The target is a PadR family transcriptional regulator from Nonomuraea, possibly a single domain of it.

Target sequence: MAGSPRMTPQTISVLRELLNDPLAEHYGLGLCKATGIAGGTLYPILIRLEEYGWVESRWDDPAAHQGRPPRRHYRITEDGLESGREAIARAGEKRRRAAGSRRPGIAGGTA

Starting nanobody, numbered sequentially along the chain: QVQLQESGGGLVQAGGSLRLSCAASGNISRFNRLGWYRQAPGKEREFVAAIFSNGITYYADSVKGRFTISRDNAKNTVYLQMNSLKPEDTAVYYCASAGATYWGQGTQVTVSS

Structure prediction before any mutation:
């Protein structure tokens, strides 16, 4: 899928959490807790990120749960790492322009 | 079964450098992402750096610009070049695969002031 998802504050929060540890696998409940976003909002975000190829998901190995239901876990992809960082930066730049930042000497270019 | 083994730790003065190695048993190309965590005494384990199979790298803010991760698929090895070391970099460093499914035993890095 080309392009980028809408960068709502909630989408940014999910991406930041995934980017904080790109080696980790995350369960939906853990992402809800870490971001403060309820599952009714969180799971549609994850679905959309997966549609864009920025997130991938897998079910746990059945042997690993020994009779418990498997859990679906999520992790950022290589595309998500690159595109997510760029999208977050672009969203921050757009916010600064819209706000008419009054910190010209301080607002110099840190990413 | 897969094993990861770290080496290259030691004692170094602040401002110095160390290069950590992580040797994997088996074909490292199966691991589409590998990286390093560290754990200082009394603190939680934290992410340090990751390298993906396509060569993309990612670093924690605390080490960005000072540490460089790389991989050599022919040698089944991942490296962490640590420059400009600070006392706060003192920790046990662990090599890990995605999802932390496989961990090494760790290598101690001690940076004296």

All structures and binding effects described here are computed, and none has been measured.

## Step 1: Y58A and A98L

The binder's Y58, in CDR2, hydrogen-bonds to the backbone of target L19 and lies against L19, P22, L81 and R85. Its A98, in CDR3, only grazes target L23 and R75. What happens if one shrinks to alanine and the other grows to leucine?

Prediction: The pair is beneficial and is carried forward. A58 keeps only L81, while L98 packs against L23, E25 and R75. Leucine may fill space that alanine left empty, though neither mutation can be credited separately.

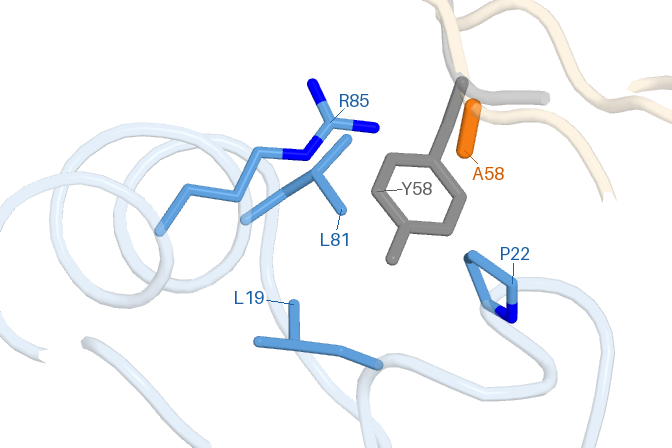
Y58A beside target L19, P22, L81 and R85, with the old side chain gray, the new one orange and target residues blue. These views use one predicted model apiece and draw its polar contacts as dashes; the text counts only contacts that most of the models share.

## Step 2: R33F, I56L and T57Q

In CDR1, R33 hydrogen-bonds to the target backbone at P22 and I76 and rests on L23. In CDR2, I56 brushes target E78, L81 and E82, and T57 brushes L81 and R85. How does changing all three affect the design?

Prediction: The effect is strongly deleterious. No reliable binding pose emerges, leaving no contacts to show which mutation is responsible.

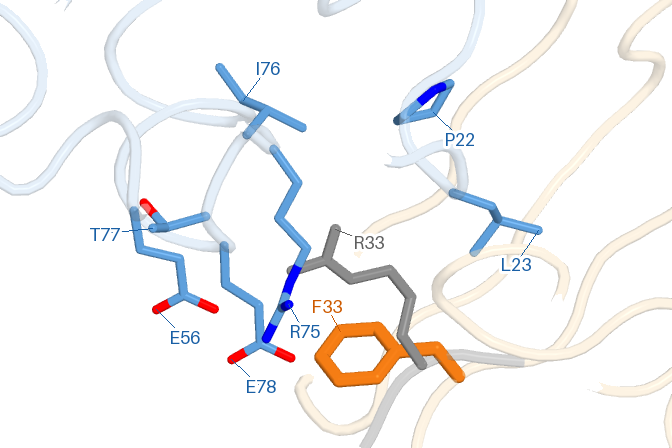
R33F with target P22, L23, E56, R75, I76, T77 and E78.

## Step 3: N54D, A58R and L98F

The binder's N54, in CDR2, just reaches target E78. A58 sits on target L81, and L98 on L23, E25 and R75. What do two new charges and an aromatic ring bring?

Prediction: Together they are highly deleterious, and the binder cannot be placed with confidence. Aspartate near E78 and arginine near target R85 could each meet repulsion, but this is only an inference.

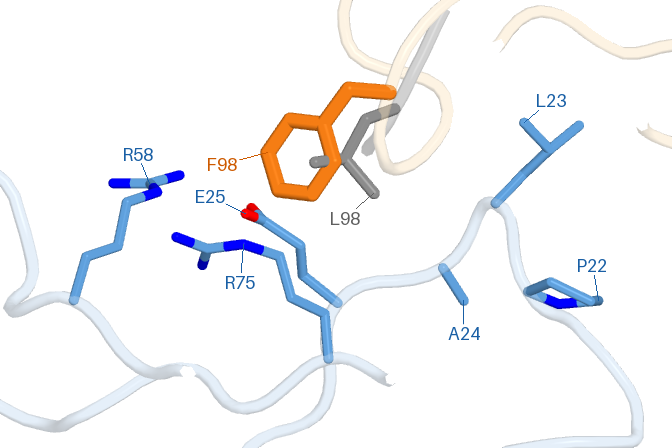
L98F overlaid on the earlier design's pose, with target P22, L23, A24, E25, R58 and R75.

## Step 4: N54R

The binder's N54 makes only glancing contact with target E78, at the acidic start of a helix. How does a long, positively charged side chain fare here?

Prediction: N54R is beneficial and joins the best design so far. R54 packs against E78, forms a backbone hydrogen bond with it, and makes salt bridges to E78 and D79. Arginine's reach and charge probably suit this cluster of carboxylates.

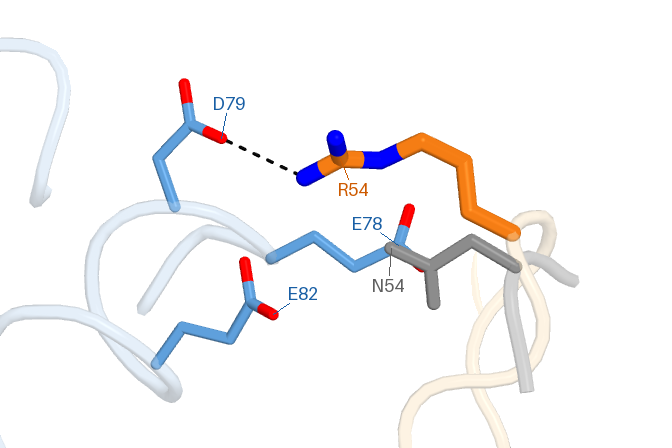
N54R with target E78, D79 and E82.

## Step 5: R33F

The binder's R33 bonds to the target backbone at P22 and I76 and touches L23, but also lies near the like charge of target R75. What does phenylalanine do on its own?

Prediction: The mutation is neutral and is not kept. F33 packs against E78, and binder S53 gains a backbone hydrogen bond to E78. These contacts, with relief from repulsion, may offset the lost bonds. R33F alone therefore seems unlikely to explain step 2.

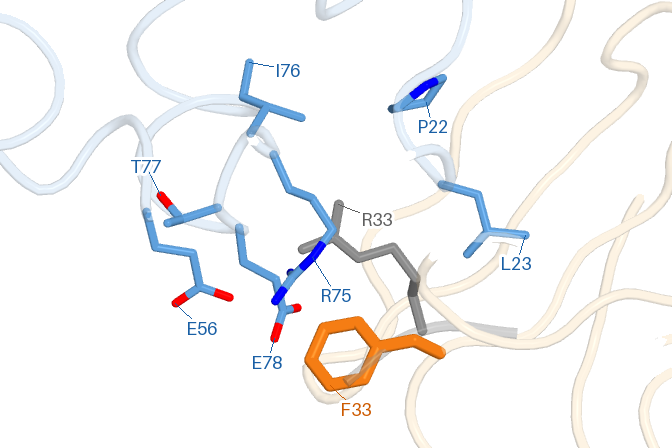
R33F among target P22, L23, E56, R75, I76, T77 and E78.

## Step 6: G35D, F52T and A58H

G35, in CDR1, lightly touches target L23. F52, in CDR2, covers target P22, E78 and L81, and A58 also meets L81. What follows when all three become polar?

Prediction: A strongly deleterious result follows, with no dependable pose. Losing the ring or placing a charge beside L23 could spoil nonpolar packing, but the causes cannot be separated.

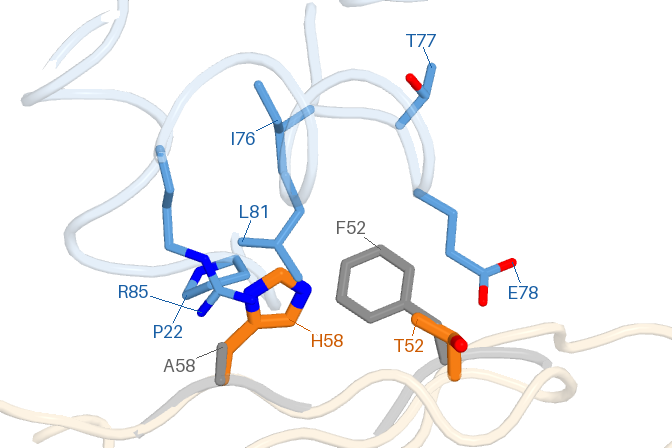
A58H and F52T overlaid on the earlier design's pose, with target P22, I76, T77, E78, L81 and R85.

## Step 7: A58F

The binder's A58 packs only against target L81. What is the effect of a phenyl ring here?

Prediction: A58F is strongly deleterious. F58 reaches P22, L81 and R85, but binder R54 loses its salt bridge to D79 and binder I56 loses its packing on L81. The ring may shift CDR2, gaining contacts at its neighbors' expense.

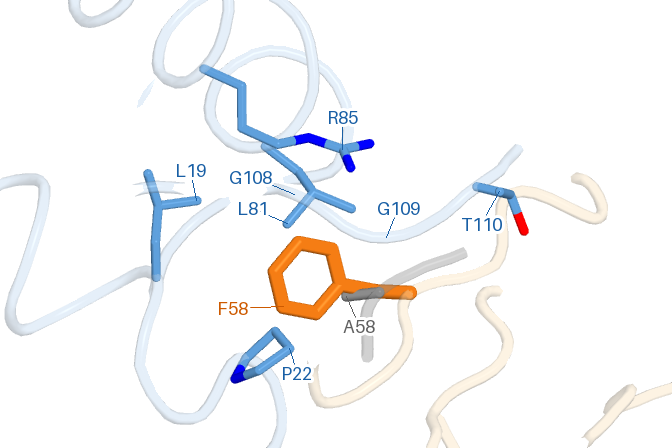
A58F with target L19, P22, L81, R85, G108, G109 and T110.

## Step 8: F52I

The binder's F52 spans target P22, E78 and L81. How does isoleucine, also hydrophobic but smaller and branched, compare?

Prediction: It is markedly deleterious. I52 retains only E78, and binder R54 loses its backbone hydrogen bond to that residue. This position appears to need the ring's breadth as well as its nonpolar character.

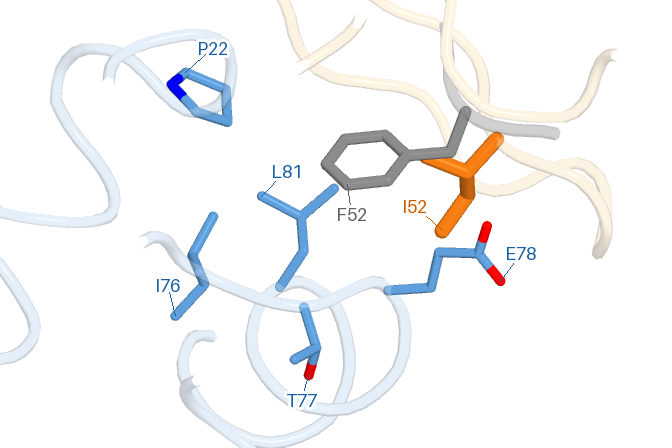
F52I with target P22, I76, T77, E78 and L81.

## Step 9: N32G and A58F

N32, in CDR1, has no lasting contact with the target, while A58 rests on target L81. What happens when a flexible glycine accompanies the ring at 58?

Prediction: The combination is deleterious, though less so than A58F alone. G32 makes no steady contact, and F58 packs against L19, P22, L81 and R85. Binder S53, I56 and T57 lose contacts with E78, L81 and R85 respectively, and binder K64 nears the like charge of R85. Again the ring seems to unsettle CDR2.

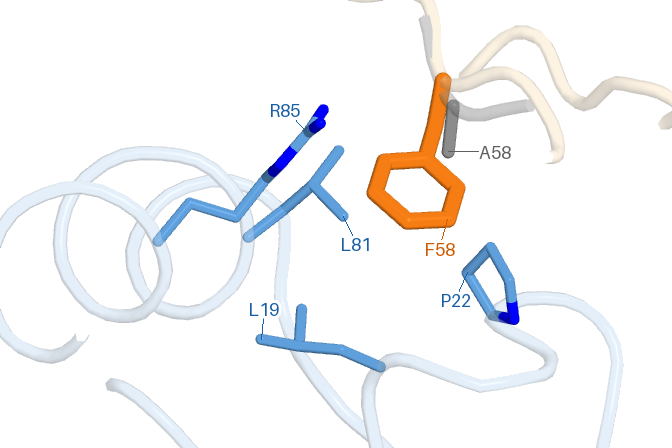
A58F with target L19, P22, L81 and R85.

## Step 10: S53P, A58F and L98R

S53, in CDR2, hydrogen-bonds to target E78. A58 touches target L81, and L98 lies against L23, E25 and R75. How do proline, phenylalanine and arginine fare in their places?

Prediction: This set is severely deleterious. P53, lacking a hydrogen-bond donor, only skims E78. R98 gives up leucine's packing and sits near the target's own R58, a like charge. F58 contacts L19, P22, L81 and R85, and binder R33 gains packing on R75. Any of the three mutations could contribute.

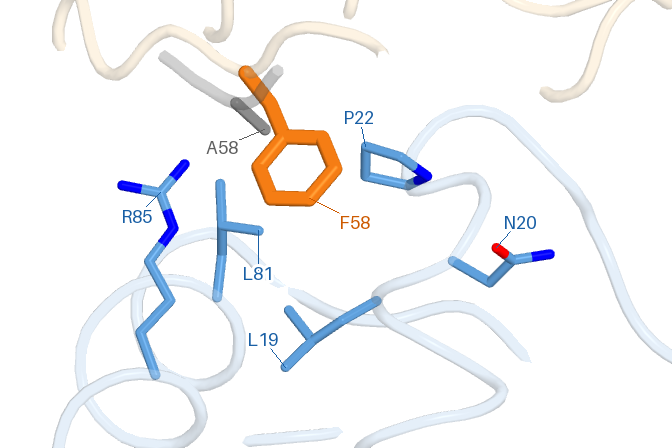
A58F with target L19, N20, P22, L81 and R85.

## Step 11: G35K and R54K

The binder's G35 grazes target L23, while R54 bonds and packs with target E78 and forms salt bridges to E78 and D79. What does lysine do at both sites?

Prediction: The outcome is strongly deleterious, with no trustworthy pose. K54 preserves the positive charge, so crowding at 35 is a plausible cause, although lysine may also be a poor stand-in for arginine.

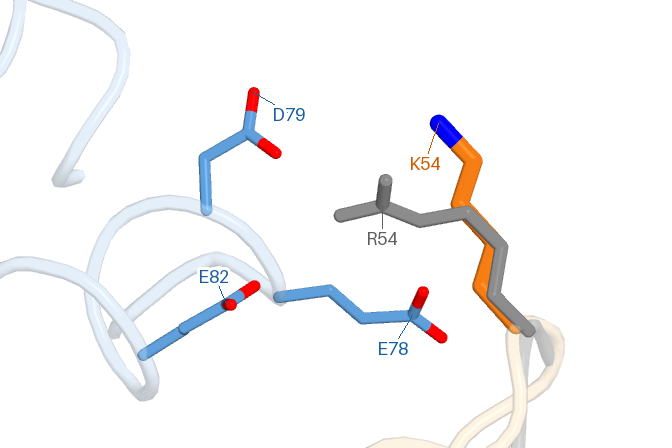
R54K with target E78, D79 and E82.

## Step 12: R54V and G99L

The binder's R54 pairs with target E78 and D79. G99, in CDR3, forms a backbone-to-backbone hydrogen bond with target L23. What if both become hydrophobic?

Prediction: The two are highly deleterious together, and the modelled complex becomes uncertain. Valine cannot form salt bridges, and leucine might obstruct the close backbone approach that glycine allows. Neither idea is tested separately.

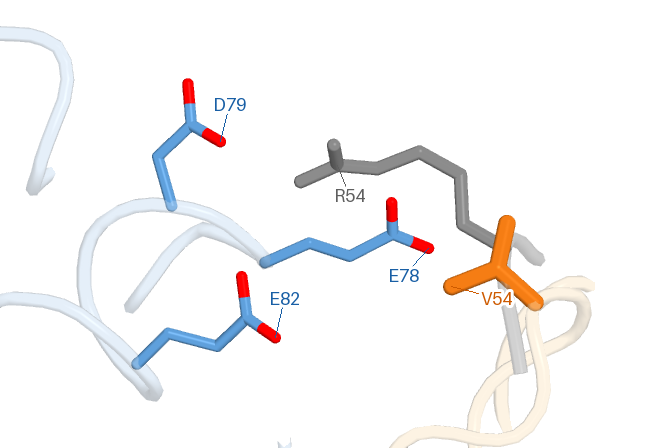
R54V with target E78, D79 and E82.

## Step 13: A100H

A100, in CDR3, makes no consistent contact with the target. What comes of giving it a polar ring?

Prediction: Histidine is beneficial and is retained. H100 hydrogen-bonds to target D21 and packs against L23 and A24. On the binder, F52 gains L23 and S53 gains a backbone bond to E78, while Y37 and F47 lose L23 and R33 loses its bond to I76. Histidine probably suits this loop because it can both bond and pack.

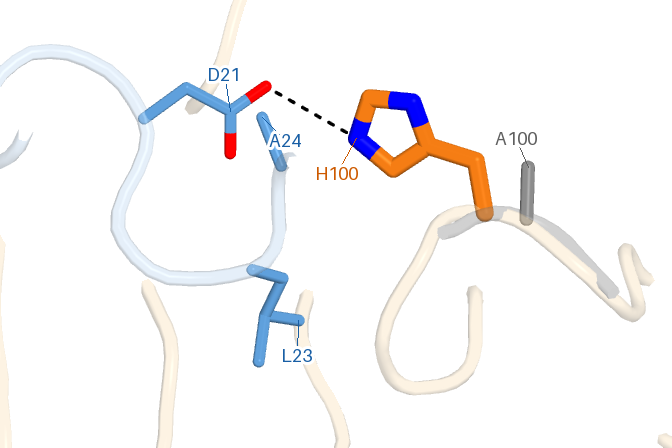
A100H with target D21, L23 and A24.

## Step 14: F31T, I56A and L98M

F31, in CDR1, has no steady target contact. I56 forms a backbone hydrogen bond with target E78 and packs against E78 and L81, while L98 rests on target L23 and R75. What do two smaller residues and a more flexible one achieve?

Prediction: The trio is beneficial and becomes the best design so far. T31 still has no steady contact, and M98 keeps leucine's partners. A56 preserves the backbone bond and packs against E78 and E82, and binder G55 adds a backbone bond to E78. Less bulk may let CDR2 settle around E78, but no single mutation can take the credit.

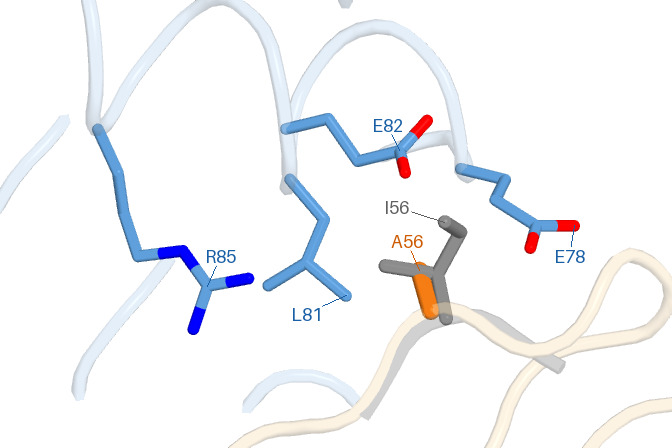
I56A with target E78, L81, E82 and R85.

## Step 15: L34P

L34, in CDR1, only brushes target L23. How does the design respond to proline here?

Prediction: L34P is deleterious. P34 touches L23 just as lightly, and binder R33 gains contacts with P22, R75 and I76. However, binder M98 loses L23 and R75, and F52 loses T77. Proline may distort the backbone that supports these loops.

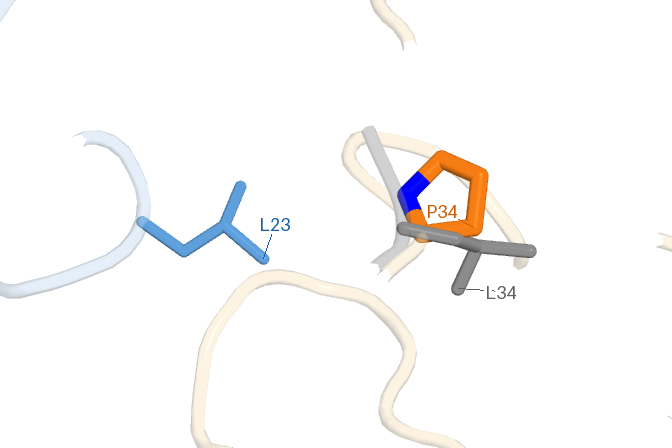
L34P with target L23.

## Step 16: R33N and M98L

The binder's R33 now forms a salt bridge with target E56 while lying near the like charge of R75. M98 packs against target L23 and R75. What changes with asparagine and leucine?

Prediction: The pair is neutral and is set aside. N33 just touches L23, L98 keeps methionine's partners, and binder F52 loses T77. As in step 5, arginine at 33 looks dispensable, perhaps because attraction and repulsion roughly cancel.

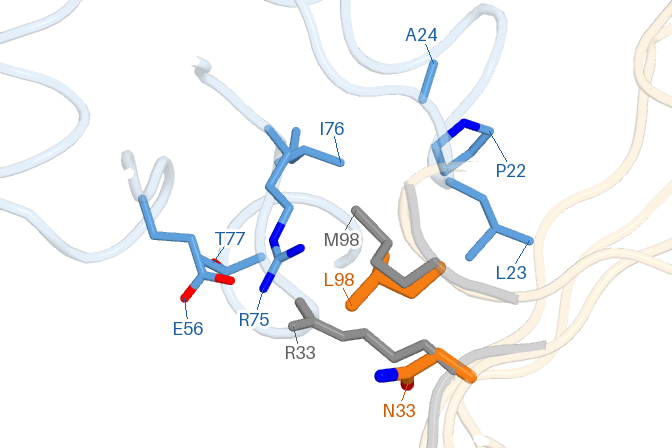
M98L and R33N with target P22, L23, A24, E56, R75, I76 and T77.

## Step 17: R54G and A58Y

The binder's R54 bonds and packs with target E78 and now makes salt bridges to D79 and E82. A58 lightly contacts target P22, L81 and R85. What results from glycine at 54 and the original tyrosine at 58?

Prediction: The result is deleterious. G54 keeps only the backbone bond to E78, while Y58 packs against L19, P22, L81 and R85. Among other shifts, binder F52 trades P22 for I76, and S53 loses its backbone bond to E78. Both the missing charge and the added bulk may matter.

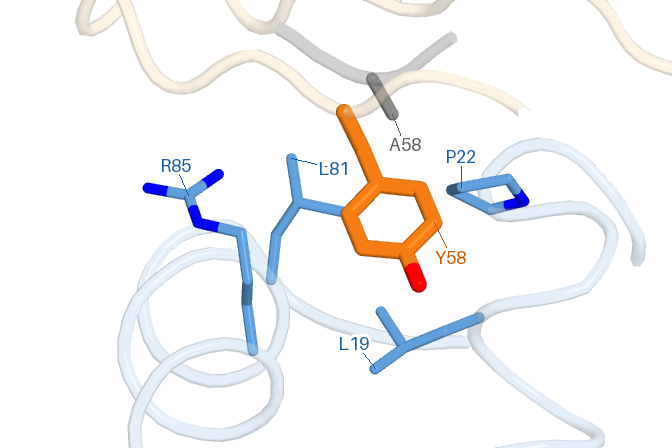
A58Y with target L19, P22, L81 and R85.

## Step 18: M98F

The binder's M98 lies against target L23 and R75. How does a rigid ring compare with this flexible chain?

Prediction: Phenylalanine is deleterious. F98 adds contact with target E25, and binder R33 regains its bond to I76, but F52 loses L23. The contacts do not clearly explain the result, though a ring may fit less easily than leucine or methionine.

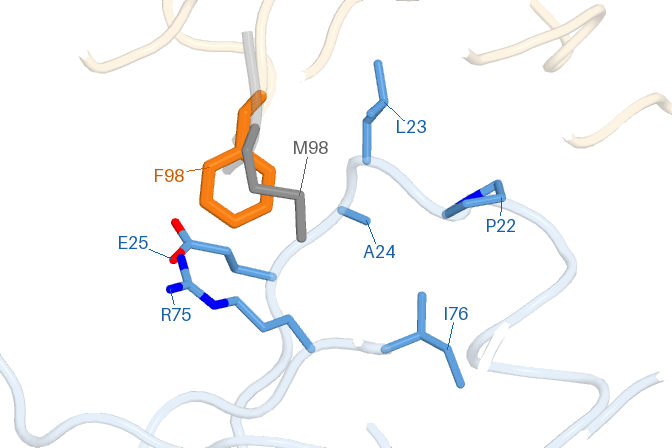
M98F with target P22, L23, A24, E25, R75 and I76.

## What the target asks of a binder

The best design overall comes from step 14 and carries F31T, N54R, I56A, Y58A, A98M and A100H. It is predicted to be far better than the start, with a confidently modelled interface.

Final sequence: QVQLQESGGGLVQAGGSLRLSCAASGNISRTNRLGWYRQAPGKEREFVAAIFSRGATAYADSVKGRFTISRDNAKNTVYLQMNSLKPEDTAVYYCASMGHTYWGQGTQVTVSS

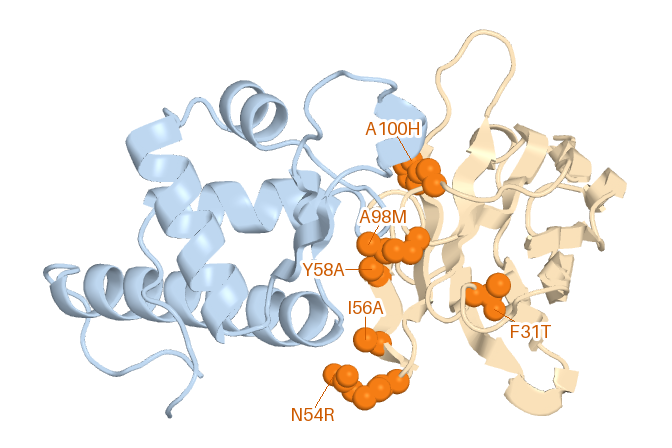
The whole final complex, with the target pale blue, the binder pale orange and side chains that differ from the start as orange spheres.

The predictions favor a binder that holds two patches. At the target's D21–A24 loop, they favor leucine or methionine at binder position 98, G99 for its backbone bond, and histidine at 100 to bond and pack. Framework residues Y37 and F47, together with A50, complete this side.

At the target's acidic helix, they favor arginine at binder position 54 to meet D79 and E82, with S53 through A56 hydrogen-bonding to E78 and T57 to R85. A broad aromatic ring at 52 links the two patches, and small residues at 56 and 58 appear to suit the fit. Position 33 is comparatively tolerant.

The predictions argue against rings at binder positions 58 and 98, a smaller residue at 52, and proline at 34. Charges at 35 or 98, proline at 53 and bulk at 99 also look risky, though they were tried only alongside other mutations. Extra contacts at one residue are not predicted to help when they cost its neighbors theirs.